The target was an IstB-like ATP-binding domain-containing protein from Eubacteriales. Its site combined an exposed strand edge with the face of a neighboring helix.

Target sequence: MDKCKDSVERVYLPSDINATLSSLDFIREGLNVCILGPSDSGKSYLAKALGIQACLNYRAMYHHCEEFLETMVALKQADYSKYQKKIRFYLKLDLLILDDFLLHTITDEREIKVLFEVMEKRSELSRCTIVCSQREPNSWASMILNDEVSANAILKRATKHYTVVIQPRN

Starting minibinder, 85 residues: GEPIEFVNIKELIKMIKDPEAIEITVKKSGGKLTPEESKKYMRKILSGKFNKLSEKEKKALYEFMKILSKAAKEYRKLQAARKSQ

The binder's first strand paired with that edge, Ile4 and Phe6 making backbone hydrogen bonds to target Tyr62 and Ala60. Binder Phe50 and the fourth helix covered the target helix around Lys48 and Ile52. All structures and binding effects described here were computed, and none was tested experimentally.

## Step 1: Ile4

The first mutation put glutamate in place of Ile4, which both paired with and rested against target Tyr62. Computed binding went down sharply, and no reliable pose emerged. A charge was probably a poor substitute for hydrocarbon beside that ring.

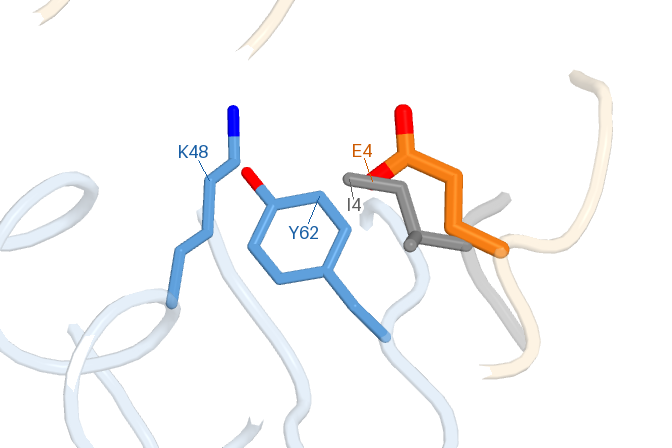
Glutamate (orange) in place of binder Ile4 (gray), with target Lys48 and Tyr62 (blue). Each close-up shows one of several predicted models, with close polar atoms joined by dashes; the text follows the consensus of the predictions, so the two can differ.

## Step 2: Asn8

Threonine went in place of Asn8, a loop residue that grazed target Cys55, Tyr58 and Arg59. It was predicted to be tolerated, with no real gain, and was not kept. Thr8 lay against Arg59 while binder Phe6 lost contact with Cys55, perhaps an even trade.

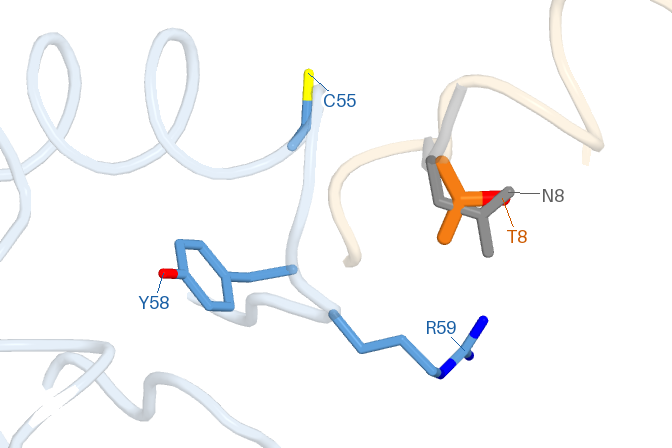
Threonine in place of Asn8, with target Cys55, Tyr58 and Arg59.

## Step 3: Asn51

Next came valine in place of Asn51, a loop residue with no consistent target contact. The mutation was expected to hurt. The binder's placement became uncertain, which the contacts did not explain.

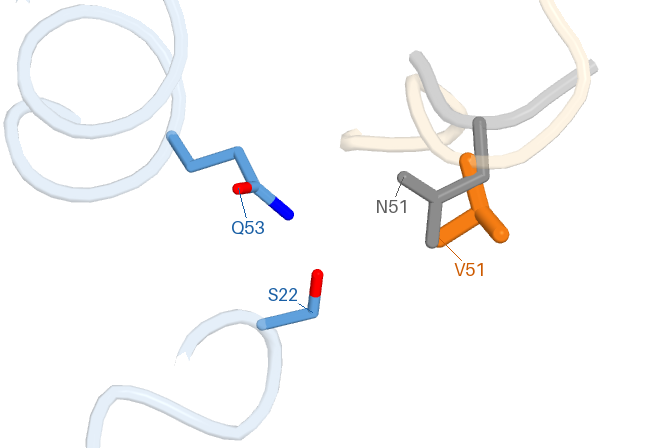
Valine in place of Asn51, with target Ser22 and Gln53.

## Step 4: Asn8

Isoleucine was tried in place of Asn8, at the fringe of target Cys55, Tyr58 and Arg59. This variant was inferior to the running best by the score and had no dependable pose. Since threonine also branches near the backbone, the likelier problem was added bulk or lost polarity.

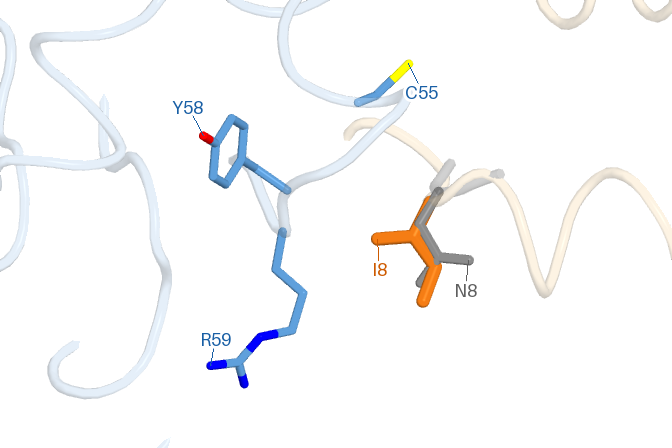
Isoleucine in place of Asn8, with target Cys55, Tyr58 and Arg59.

## Step 5: Phe6

This step put valine in place of Phe6, whose ring lay between the target's helix and strand, touching Gly51, Ile52, Cys55, Ala60, Met61 and Tyr62. The change was computed to be unfavorable. No clear binding mode remained, and valine was probably too short to span that groove.

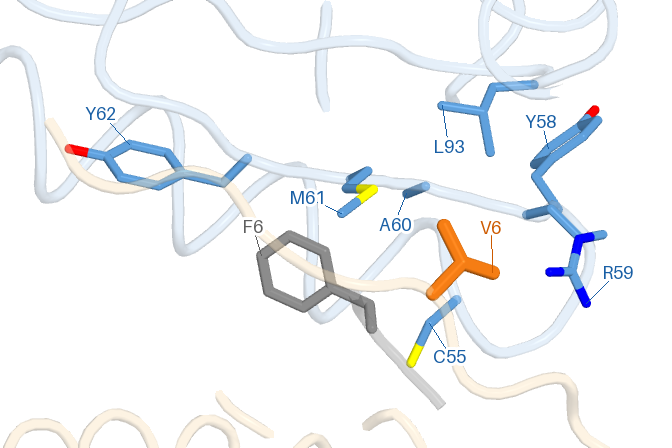
Valine in place of Phe6, overlaid on the earlier pose, with target Cys55, Ala60, Met61 and Tyr62.

## Step 6: Tyr62

Glutamine went in place of the binder's own Tyr62, which reached from the fourth helix to lean on target Lys48 and hydrogen-bond with it. Computed binding went down, leaving the pose unresolved. Glutamine can also hydrogen-bond, so the ring's nonpolar surface may have mattered more.

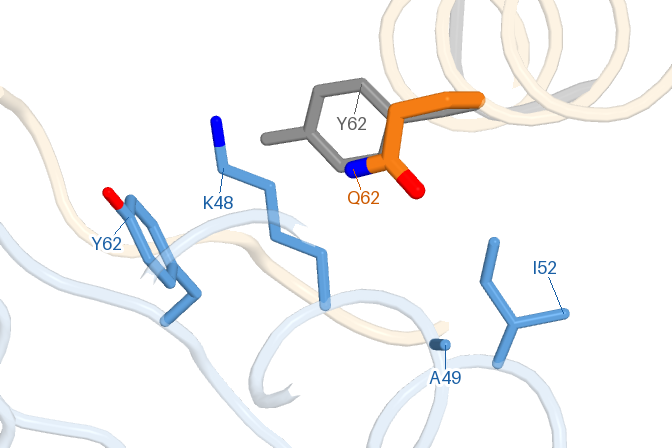
Glutamine in place of binder Tyr62, overlaid on the earlier pose, with target Lys48, Ala49 and Ile52.

## Step 7: Tyr62

Serine in place of binder Tyr62 altered the same contact with target Lys48. It was predicted to be very damaging, and the complex could not be modeled with confidence. Being small and polar, serine presumably offered even less packing surface than glutamine.

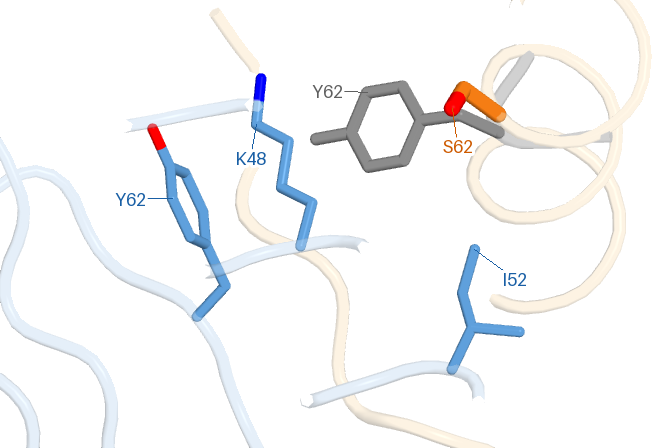
Serine in place of binder Tyr62, overlaid on the earlier pose, with target Lys48, Ile52 and Tyr62.

## Step 8: Phe6

Histidine was placed in the groove between the target's helix and strand, in place of binder Phe6. Computed binding fell steeply, with no trustworthy pose. A ring alone apparently did not suffice, histidine being smaller and more polar.

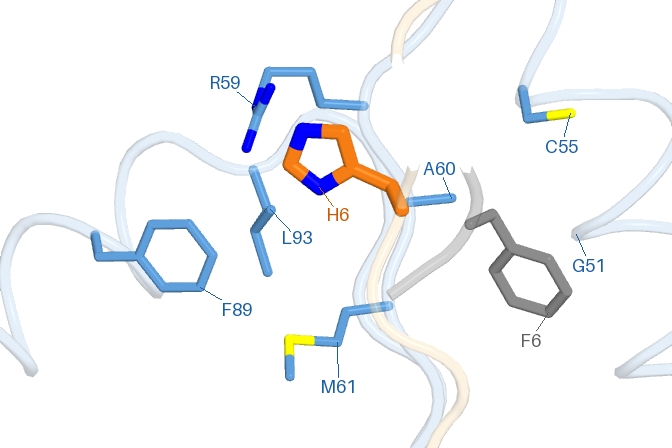
Histidine in place of Phe6, overlaid on the earlier pose, with target Gly51, Cys55, Ala60 and Met61.

## Step 9: Glu5

The next mutation was threonine in place of Glu5, a strand residue that formed a salt bridge with target Arg59 and lay against Met61. It was expected to hurt badly, and the pose became uncertain. Although threonine generally suits strands, it lacks glutamate's reach and charge, and either loss could have mattered.

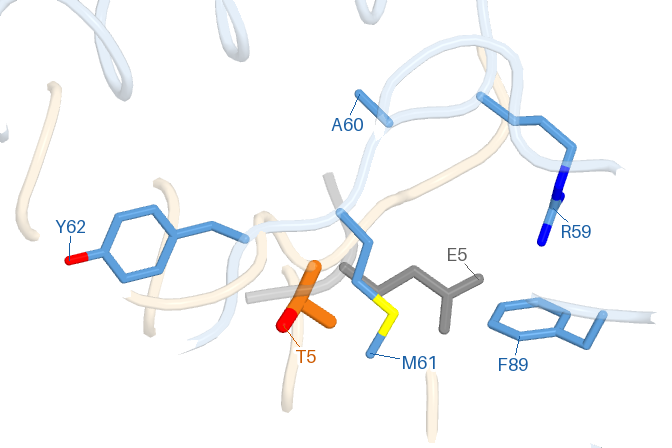
Threonine in place of Glu5, overlaid on the earlier pose, with target Arg59 and Met61.

## Step 10: Pro3

Leucine went in place of Pro3, which sat just ahead of the binder's strand against target Met61 and His63. The result was far inferior by the score and lacked a convincing pose. Proline's compact, rigid ring may have helped line up the strand.

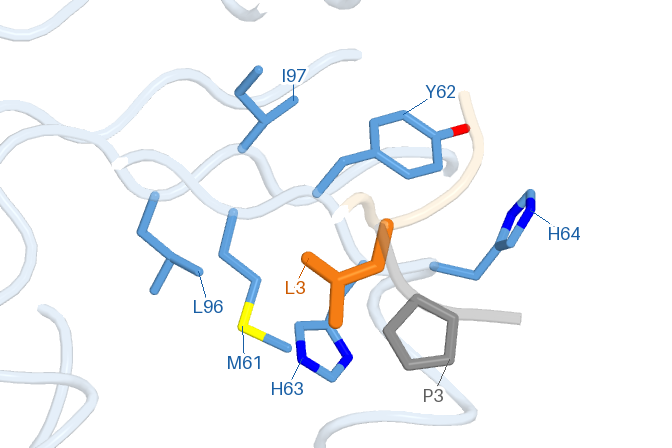
Leucine in place of Pro3, overlaid on the earlier pose, with target Met61 and His63.

## Step 11: Leu61

In the binder's fourth helix, valine went in place of Leu61, which had no persistent target contact. Computed binding went up, and this became the running best.

Val61 only brushed target Ile52, but its neighbors rearranged. Binder Phe50 traded target Gln53 and Leu56 for Ala49, and binder Asn51 gained packing and a hydrogen bond with Gln53. The smaller side chain may have let this region settle better on the target helix. The salt bridge from Glu5 to target Arg59 disappeared, suggesting it was dispensable.

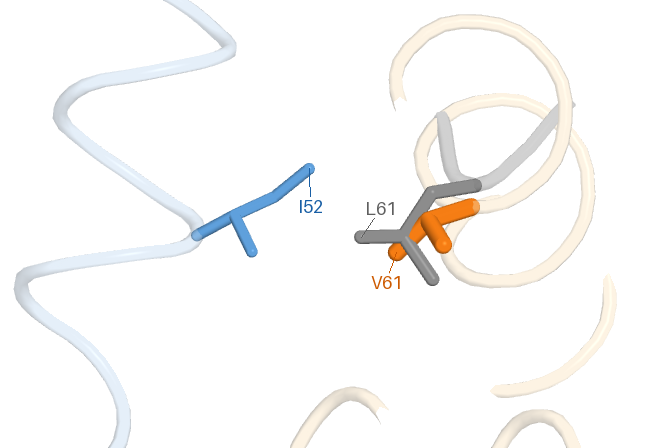
Valine in place of Leu61, with target Ile52.

## Step 12: Pro3

With Val61 carried forward, leucine was again tried in place of Pro3, beside target Met61 and His63. It was computed to be strongly unfavorable, once more without a reliable pose. The preference for proline seemed to hold in both backgrounds.

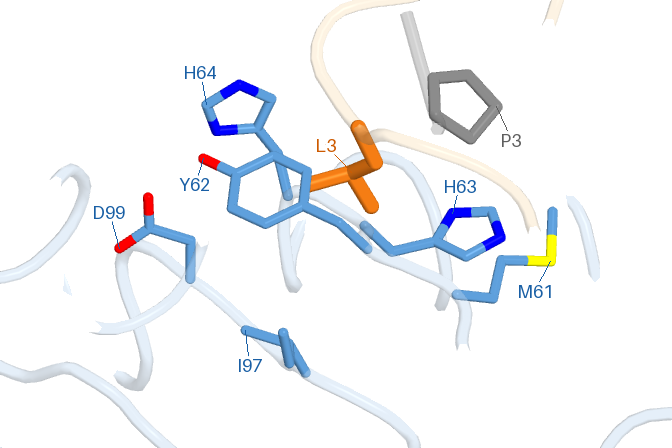
Leucine in place of Pro3, overlaid on the earlier pose, with target Met61, His63 and His64.

## Step 13: Lys58

This step put leucine in place of Lys58, a fourth-helix residue resting on target Tyr45. The mutation was predicted to be highly damaging.

Leu58 touched both Tyr45 and Ala49, and the backbone of binder Leu53 gained a hydrogen bond to Tyr45. However, Ile4 lost its packing on target Tyr62, Asn51 lost its hydrogen bond to target Gln53, and Phe50 moved from Ala49 back to Gln53. The local gains probably came at the expense of the wider fit.

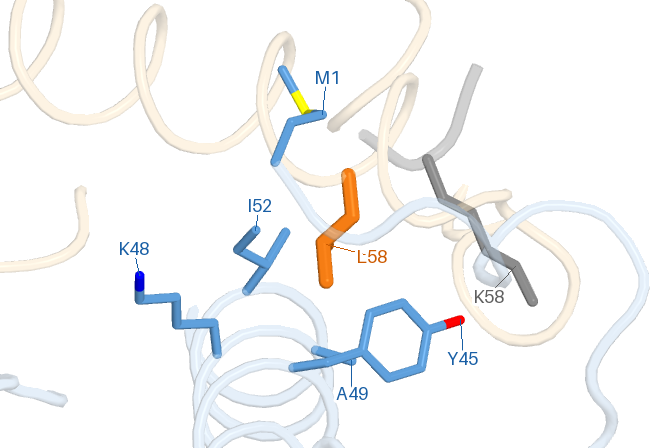
Leucine in place of Lys58, with target Tyr45 and Ala49.

## Step 14: Leu46

Lysine went in place of Leu46, a third-helix residue in glancing contact with target Leu56. It was predicted to be advantageous and joined Val61 in the running best.

Lys46 made the same marginal contact, while Phe6 and Asn51 lost packing on target Cys55 and Gln53, respectively. The contacts did not account for the gain, though lysine may better suit a partly exposed position.

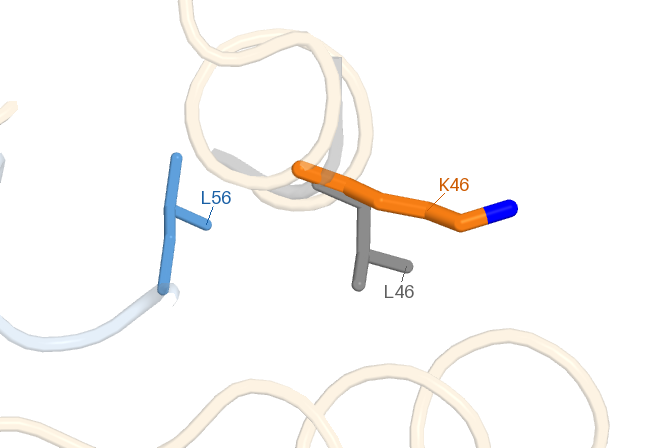
Lysine in place of Leu46, with target Leu56.

## Step 15: Asn8

Tryptophan was tried in place of Asn8, which by then just skimmed target Cys55 and Tyr58. Computed binding dropped a long way. Trp8 lay against Tyr58 and Arg59, but binder Val61 lost contact with target Ile52. As with isoleucine, a bulky hydrophobic group seemed ill suited to this loop, perhaps disturbing how the binder sat.

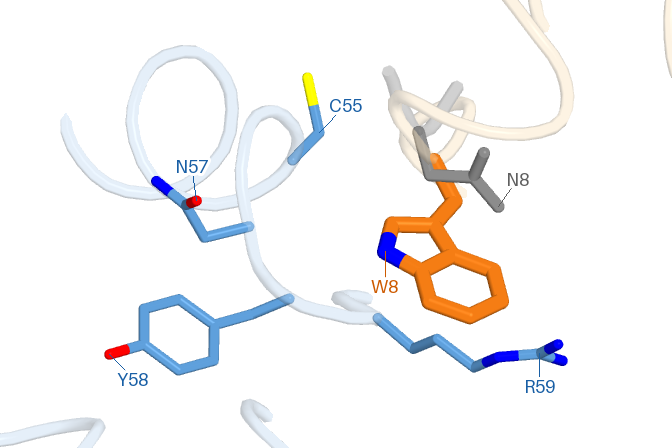
Tryptophan in place of Asn8, with target Cys55, Tyr58 and Arg59.

## Step 16: Tyr62

Isoleucine went in place of binder Tyr62, which now rested on target Lys48 and Ile52 without its original hydrogen bond. The variant was far superior by the score and became the running best.

Ile62 packed against target Tyr45, Lys48 and Ala49. On the binder's strand, Ile4 reached target Lys48 and Phe6 reached target Ile97, although binder Lys66 also came near the like charge of Lys48. A compact hydrophobic side chain probably allowed closer seating than tyrosine while supplying nonpolar surface that glutamine and serine, tried in the starting design, lacked.

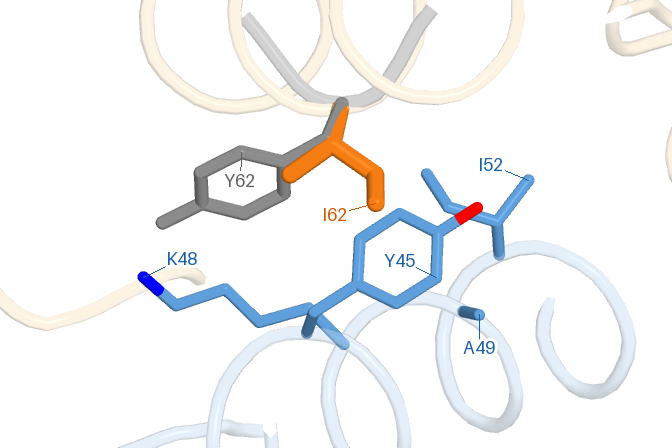
Isoleucine in place of binder Tyr62, with target Tyr45, Lys48, Ala49 and Ile52.

## Step 17: Phe6

Isoleucine was then put in place of Phe6, which touched target Gly51, Ile52, Ala60, Met61, Tyr62 and Ile97. It was expected to hurt severely. Ile6 kept the backbone hydrogen bond to Ala60 but packed only against Gly51 and Ala60; the pose shifted, and Ile4 lost target Lys48. Hydrophobicity apparently could not replace the ring's size and shape.

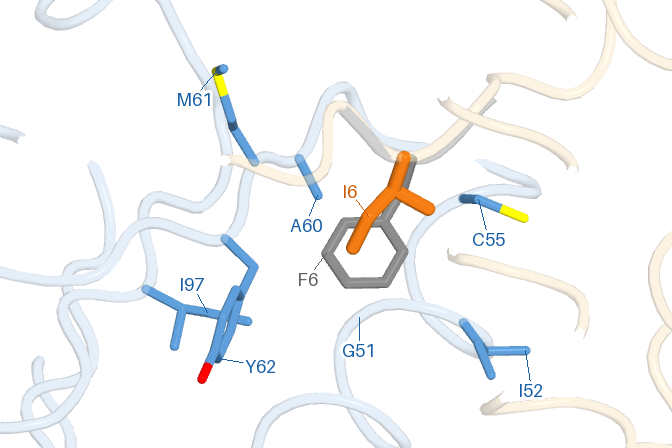
Isoleucine in place of Phe6, with target Gly51, Ile52, Ala60, Tyr62 and Ile97.

## What the predictions favored

The overall best came from step 16, with lysine in place of Leu46, valine in place of Leu61 and isoleucine in place of Tyr62. Its predicted binding was far better than the start's, and its interface was modeled with confidence.

Final sequence: GEPIEFVNIKELIKMIKDPEAIEITVKKSGGKLTPEESKKYMRKIKSGKFNKLSEKEKKAVIEFMKILSKAAKEYRKLQAARKSQ

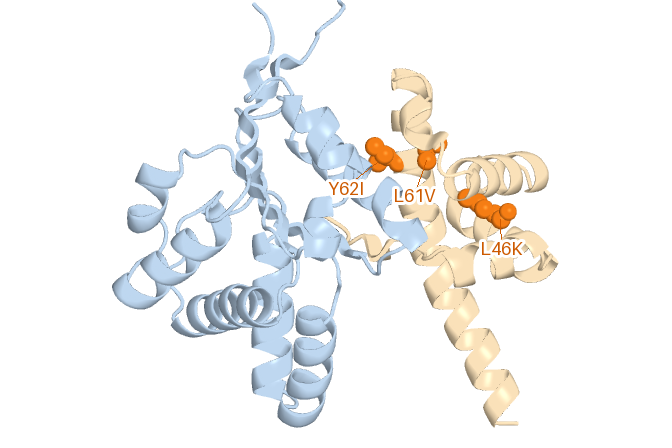
The final complex, with the target pale blue, the binder pale orange and the mutated side chains as orange spheres.

Along the target's strand edge, the predictions favored a paired binder strand with a rigid Pro3 leading in, a nonpolar Ile4 on target Tyr62, a long Glu5 over target Met61, and a large, nonpolar Phe6 ring filling the groove. Against the target helix, they favored compact hydrophobic residues at binder positions 61 and 62, alongside Phe50 and Met65 on target Ile52, a polar Asn51 at target Gln53 and Lys58 on target Tyr45. At the binder's periphery, lysine was preferred at 46 and a small polar residue at 8.

The binder changes they disfavored were a negative charge at 4, smaller or more polar residues at 6, glutamine or serine at 62, and the hydrophobic replacements tried at 8, 51 and 58, even where these added local contacts.